Student: The target is a BrnT family toxin from Marispirochaeta: MEIIWDSKKNRANLKKHGISFEEASDLFKAPNGLILELYDFEHSIEEDRIISIGPILRGTIVVVSVERDDGNTISIISARFATKKEQTLYSEEIARISHE

The starting nanobody is: QVQLVESGGGSVQAGGSLRLSCAASGYTSGIFQMGWFRQAPGKEREGVAALITSVGSTYYADSVKGRFTVSLDNAKNTVYLQMNSLKPEDTALYYCAAILSFRPAGQSSSENIYWGQGTQVTVSA

Predicted structure:
Amino acid sequence: MEIIWDSKKNRANLKKHGISFEEASDLFKAPNGLILELYDFEHSIEEDRIISIGPILRGTIVVVSVERDDGNTISIISARFATKKEQTLYSEEIARISHE
Amino acid sequence: QVQLVESGGGSVQAGGSLRLSCAASGYTSGIFQMGWFRQAPGKEREGVAALITSVGSTYYADSVKGRFTVSLDNAKNTVYLQMNSLKPEDTALYYCAAILSFRPAGQSSSENIYWGQGTQVTVSA
């Protein structure tokens, strides 16, 4: 699996959201980490656009990415910290699947 | 293995209604999101409608908002697309997708997303 991004988008994302794509990429590298995925039905036209929610060291984040080559390449488009509603969605879904 | 079986397609005159079904089976973890795409010949695919199964949040494309309704029947493990006030431009192959609740880190999204084969909808003027 390769994780890539546009350097201009990375700098803009750090300025806007306080998180670099280097840091956000830890979401996809964490051993034993679980990623809650949303498929972006609005923007998945020629390629699959994925919204991933899960933990990094500094908290729960939301990453928008495009996946190609059967998931062998992940291109990060944006990253931000999750809202309280998104954090709750993540934790409640973990509880739901862990609970029997 | 997760399998998605669509049904309910067919031909109808403009102004008519159809209800599509997508039955999901073979999943061991919960399905988190289900939805519908469509594609007409020579055109790009379009996301039509989707829902998050646990909370019921929905998405609709602007072109179908107010006419189409996506819903879930947990007892039958089936997602529906109710299509009302159909127009000729709604003519397309409609197919569903299901996304499992979690993807382990290090796996691709293609291993977490499942697609149906599609059902044809044809709307004549």
């Amino acid at each position: 699996m390769e994780i890539i991004w546009d350097s201009k988008k990375n700098r803009a994302n750090l300025k806007k959201h306080g998180i670099s794509f280097e840091e956000a990429s830890d979401l996809f590298k964490a051993p034993n980490g679980l990623i809650l995925e949303l498929y972006d039905f609005e923007h998945s036209i020629e390629e699959d656009r994925i919204i991933s929610i899960g933990p990094i060291l500094r908290g729960t984040i939301v990453v928008v990415s495009v996946e190609r080559d059967d998931g062998n390449t992940i291109s990060i488009i944006s990253a931000r910290f999750a809202t309280k509603k998104e954090q709750t969605l993540y934790s409640e879904e973990i509880a739901r699947i862990s609970h029997e | 293995q997760v399998q998605l079986v669509e049904s309910g397609g067919g031909s109808v005159q403009a102004g008519g209604s159809l209800r599509l079904s997508c039955a999901a089976s073979g999943y061991t973890s919960g399905i988190f999101q289900m939805g519908w795409f469509r594609q007409a010949p020579g055109k790009e695919r379009e996301g039509v409608a989707a829902l998050i199964t646990s909370v019921g949040s929905t998405y609709y494309a602007d072109s179908v908002k107010g006419r189409f309704t996506v819903s879930l029947d947990n007892a039958k493990n089936t997602v529906y697309l109710q299509m009302n006030s159909l127009k000729p431009e709604d003519t397309a192959l409609y197919y569903c997708a299901a996304i499992l609740s979690f993807r382990p880190a290090g796996q691709s999204s293609s291993e977490n997303i499942y697609w149906g084969q599609g059902t044809q909808v044809t709307v004549s003027a």

How does it sit?

Tutor: The structures and binding effects here are all computed, not measured. Numbering is sequential along each chain. The binder's CDR1 lies against target strand residues Leu36 to Tyr39, while CDR2 and the framework help cover target Phe41. In CDR3, Phe102 nestles between target Leu34 to Leu36 and a helix, and Arg103 forms salt bridges with target Glu37 and Glu67. Each trial mutates the best binder so far, the template.

Student: Does F32L/S101A/Q107E improve on the template?

Tutor: No, predicted binding is on a par. Leu32 in CDR1 keeps target Leu36, Leu38 and Glu93 but loses Glu37 and Leu89. In CDR3, Ala101 trades hydrogen bonds to target Glu93 and Arg96 for a backbone bond with Glu37, and Glu107 makes no lasting contact. The template stays.

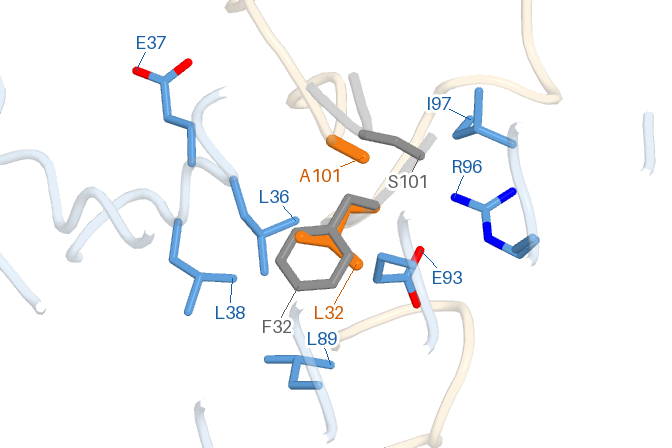
F32L and S101A near target Leu36, Glu37 and Glu93, with old side chains gray, new ones orange and target residues blue. Throughout, dashed lines are the polar contacts of just the one model drawn; the description keeps to bonds found in a majority of the models.

Student: Does F32L/Y59D do anything to binding?

Tutor: Yes, it is predicted to weaken it. Leu32 behaves as before. In CDR2, Tyr59 rests on target Phe41 and Glu42; Asp59 bonds to their backbone but brings negative charge near Asp40 and Glu42. Repulsion probably outweighs those bonds.

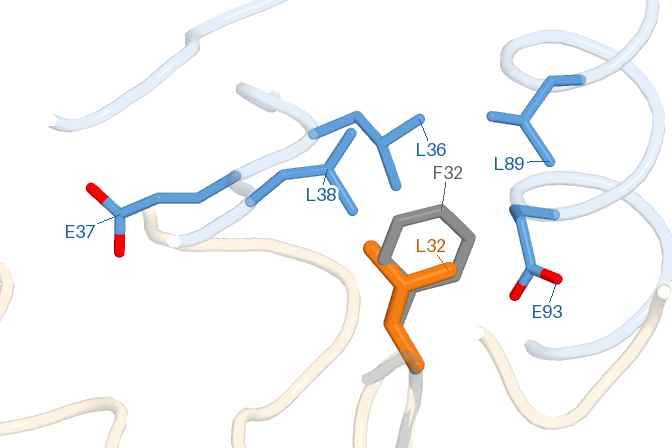
F32L beside target Leu36, Leu38 and Glu93.

Student: Which way would V55L/S110A move binding?

Tutor: Neither way, by prediction. Leu55 in CDR2 meets target Leu89 just as valine does, and CDR3 position 110 only grazes the target with either side chain.

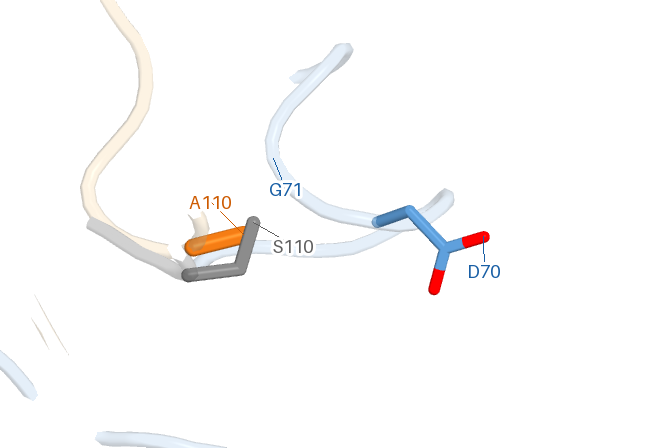
S110A near target Asp70 and Gly71.

Student: Does F32Y/S54T/S101L bind better than the template?

Tutor: No, predicted binding declines, and no reliable pose emerges. Binder Phe32 and Ser101 both touch target Glu93, with CDR2's Ser54 at the fringe. Larger side chains may crowd that helix, but no single mutation can be blamed.

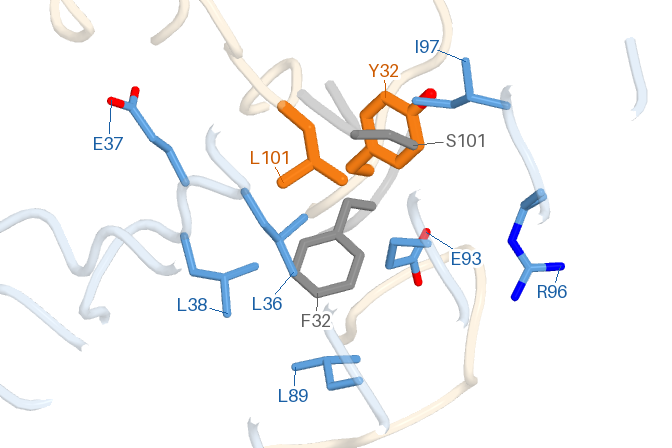
F32Y and S101L near target Leu36, Glu93 and Arg96.

Student: Does Q33I have any effect?

Tutor: Yes, it greatly weakens predicted binding and leaves the pose uncertain. Gln33 in CDR1 lies against target Leu38 and Phe41 and hydrogen-bonds to the Tyr39 backbone. Isoleucine's branched, nonpolar side chain cannot make that bond, which likely explains the loss.

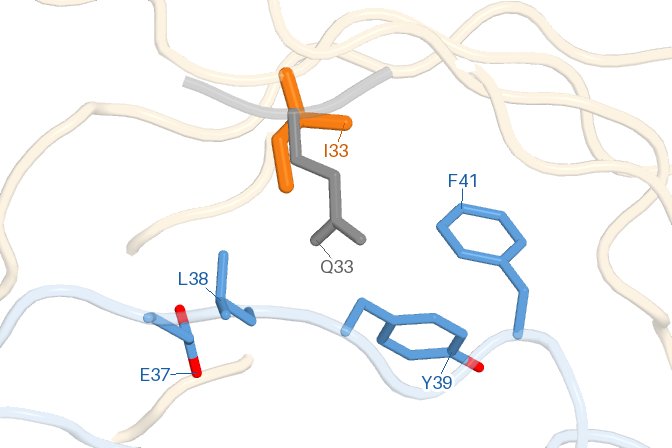
Q33I beside target Leu38, Tyr39 and Phe41.

Student: Where would G35H/V55P/S101G take binding?

Tutor: Sharply downward in the prediction, with no dependable pose. Histidine adds bulk where binder Gly35 skims target Phe41, proline constrains CDR2 beside target Leu89, and glycine removes Ser101's bonds to the helix. Any could contribute.

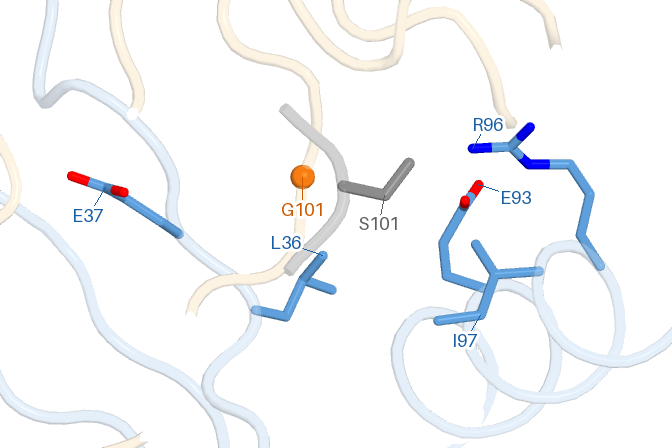
S101G near target Glu37, Glu93 and Arg96.

Student: Is F32I/R103F an improvement?

Tutor: No, computed binding is about level. Ile32 touches the same target residues as leucine. Phe103 keeps the backbone bond to target Ile35 but gives up the salt bridges to Glu37 and Glu67, so those seem dispensable in this combination.

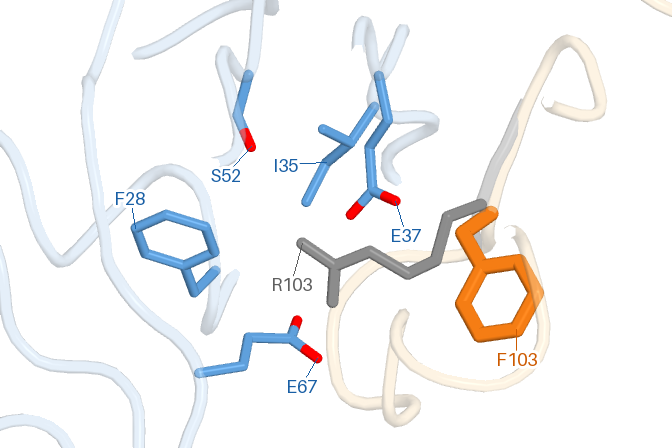
R103F near target Ile35, Glu37 and Glu67.

Student: Does S101T/F102M change anything?

Tutor: Not really, it is predicted to be neutral. Thr101 exchanges hydrogen bonds to target Glu93 and Arg96 for contact with Ile97. Met102 reaches the same target residues as phenylalanine, including Leu34, Leu36 and Ile94, suggesting this pocket needs hydrophobic bulk more than a ring.

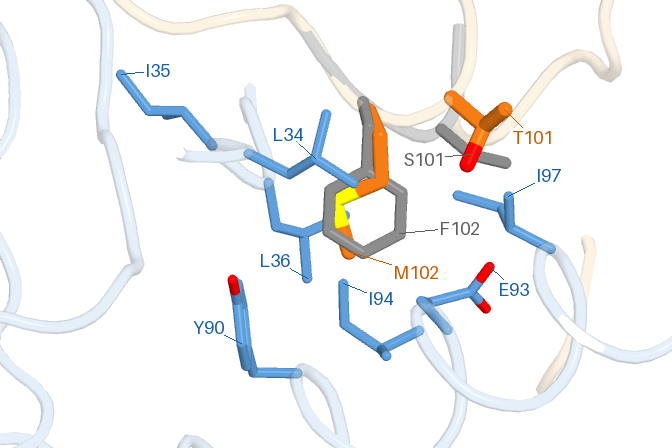
F102M and S101T among target Leu34, Leu36, Ile94 and Ile97.

Student: In what direction would R103L/S109Y move binding?

Tutor: Downward, as modelled. Leu103 loses the salt bridges. Tyr109 in CDR3 reaches target Tyr39 and Asp48 but drops serine's side-chain bonds to Glu37 and Glu67, and binder Asn112 lets go of Glu37. Since Phe103 is tolerated, I suspect tyrosine's bulk or the combined loss of polar partners.

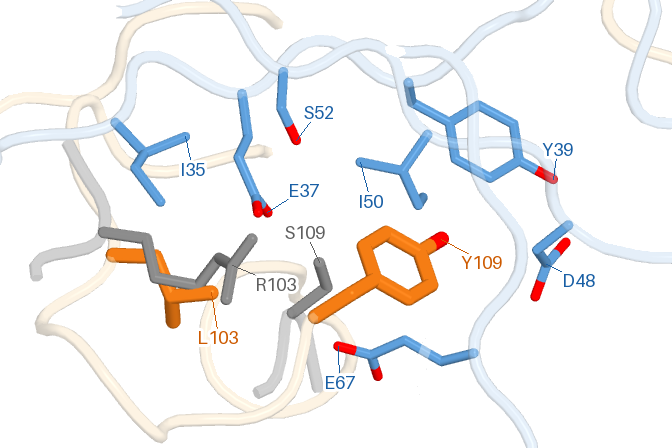
S109Y and R103L around target Glu37, Ile50 and Glu67.

Student: Does G30Y/I31Y beat the template?

Tutor: No, predicted binding is comparable. In CDR1, Tyr30 hydrogen-bonds to target Glu93 and leans on Arg96, where glycine hardly reaches, while Tyr31 finds no steady partner. Binder Ser101 loses its bonds to those same helix residues, so the gain may be only an exchange.

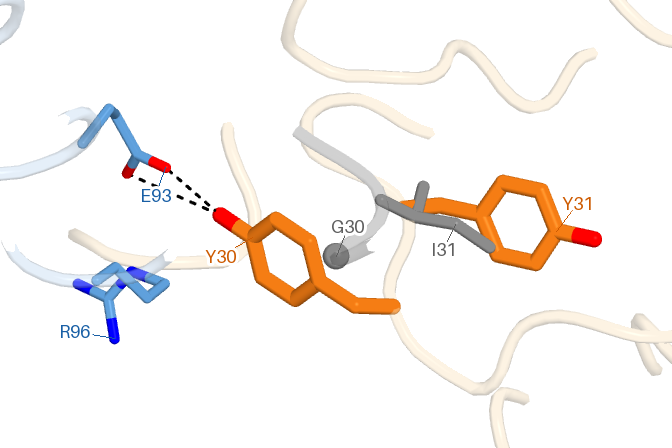
G30Y and I31Y near target Glu93 and Arg96.

Student: Does F32L/S101A/S109A affect binding?

Tutor: Yes, it strengthens predicted binding and becomes the template. Leu32 and Ala101 repeat their earlier contacts, including the backbone bond from Ala101 to target Glu37. Ala109 sheds serine's hydroxyl bonds but keeps its backbone bond to target Glu67 and fits against Ile50 and Glu67. The neutral F32L/S101A/Q107E trial points toward Ala109, without isolating it. Backbone bonds to target Gly33 and Ile35 also disappear, so contacts alone don't explain the gain.

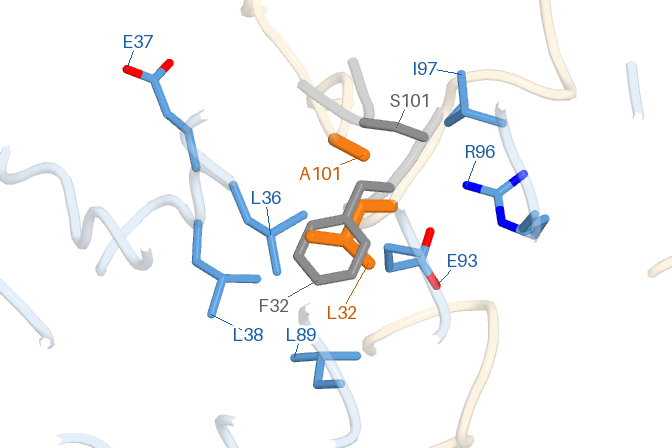
F32L and S101A beside target Leu36, Glu37 and Glu93.

Student: Which way would I31D/R103N/N112K shift it?

Tutor: Steeply downward, by prediction, with no trustworthy pose. Binder Ile31 is peripheral, but Arg103 and CDR3's Asn112 both hold target Glu37. Changing both may undo that anchoring, though Asp31 could contribute too.

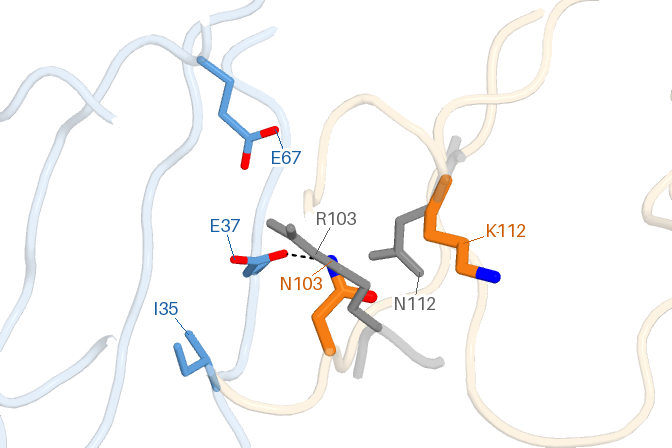
R103N and N112K near target Glu37 and Glu67.

Student: Does S29H/G30W/Q33V improve binding?

Tutor: No, predicted binding falls heavily, and the pose is unresolved. CDR1 gains bulk near target Arg96, and Val33 cannot make glutamine's bond to the Tyr39 backbone. That echoes Q33I, although the other mutations may also matter.

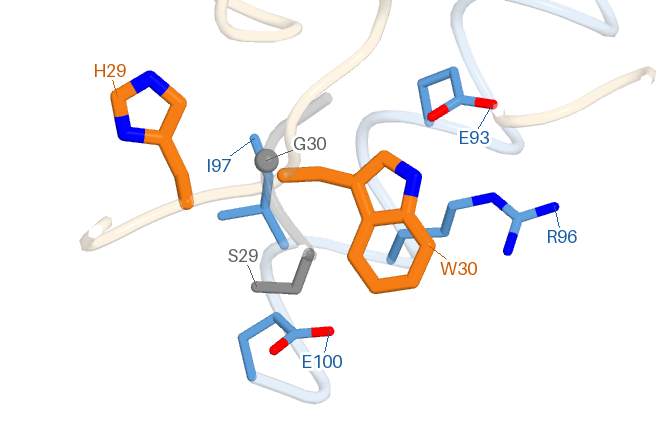
G30W and S29H near target Glu93, Arg96 and Ile97.

Student: Does L32V/Y59D make a difference?

Tutor: Yes, it weakens computed binding. Val32 keeps leucine's target partners, while Asp59 again sits near target Asp40 and Glu42, and binder Asn112 loses Glu37. Both trials with Asp59 decline, supporting charge repulsion as the cause.

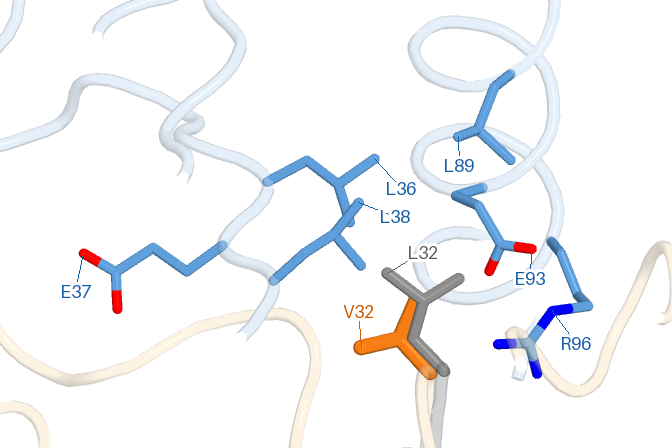
L32V beside target Leu36, Leu38 and Glu93.

Student: Where would Y59W/I99V move binding?

Tutor: Upward in the prediction, making it the template. Trp59 covers target Phe41 and Glu42 with a broader, uncharged ring. Val99 in CDR3 keeps target Tyr39 but releases Phe41, which binder Ala97 now touches. Packing around Phe41 may be better, though neither mutation is tested alone.

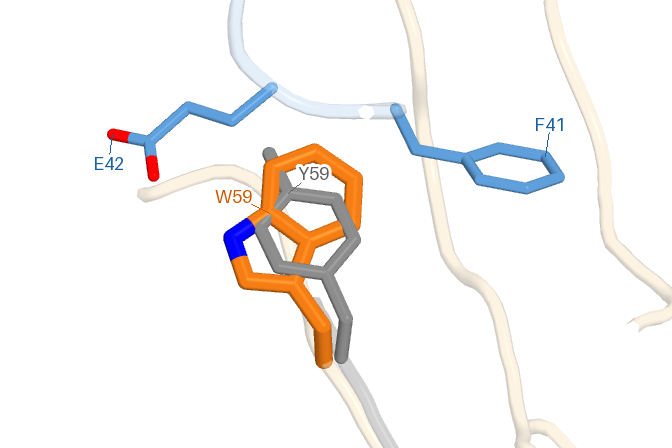
Y59W against target Phe41 and Glu42.

Student: Does S108T improve on that template?

Tutor: Yes, predicted binding improves, and the mutation is kept. In CDR3, Ser108 only brushes the target, whereas Thr108 rests against Asp70. Binder Ser110 and Ile113 also gain target Asp48, and Trp115 meets Tyr39, so the added methyl may help seat the loop.

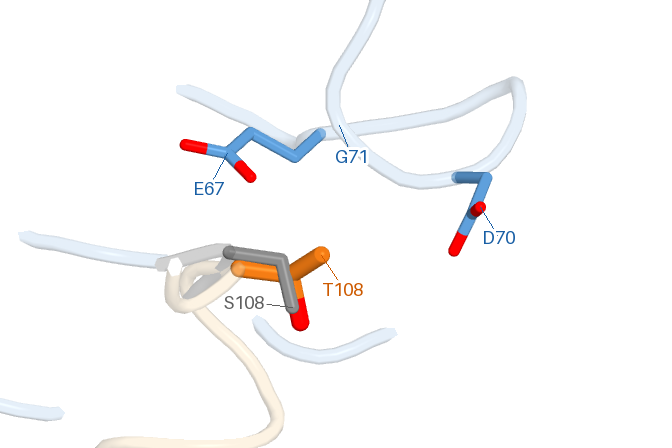
S108T near target Glu67, Asp70 and Gly71.

Student: Which design is best overall?

Tutor: The one carrying F32L/Y59W/I99V/S101A/S108T/S109A, predicted to bind far better than the start, with a confidently modelled interface: QVQLVESGGGSVQAGGSLRLSCAASGYTSGILQMGWFRQAPGKEREGVAALITSVGSTWYADSVKGRFTVSLDNAKNTVYLQMNSLKPEDTALYYCAAVLAFRPAGQTASENIYWGQGTQVTVSA

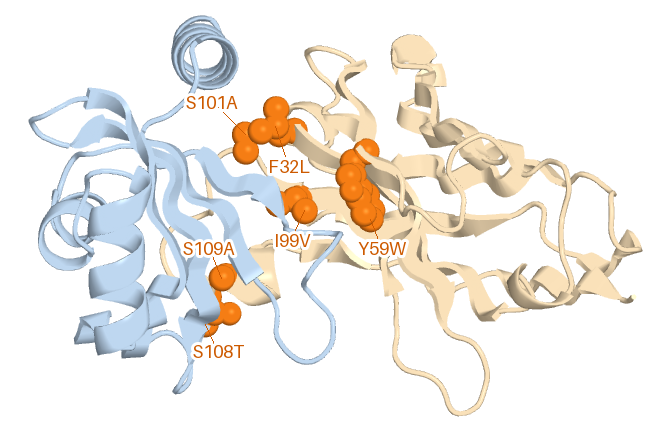
The final complex, with the target pale blue, the binder pale orange and changed side chains as orange spheres.

Student: What does this target want from a binder?

Tutor: The predictions favor covering its strand from Leu36 to Tyr39 and the neighboring Phe41. On the binder, that means Gln33 for the bond to the target's Tyr39 backbone, a hydrophobic residue at 32, and a large aromatic at 59, with tryptophan best alongside Val99. Position 102 suits phenylalanine or methionine in the pocket by the helix. Alanines at 101 and 109 fit where the backbones pair, and Thr108 suits the target's Asp70 loop. Arg103 and Asn112 serve target Glu37, although Arg103 can be replaced in some combinations.

The predictions disfavor branched hydrophobic residues at 33 and negative charge at 59. Less certainly, since these come with other mutations, avoid leucine or glycine at 101, tyrosine at 109, and changing 103 and 112 together.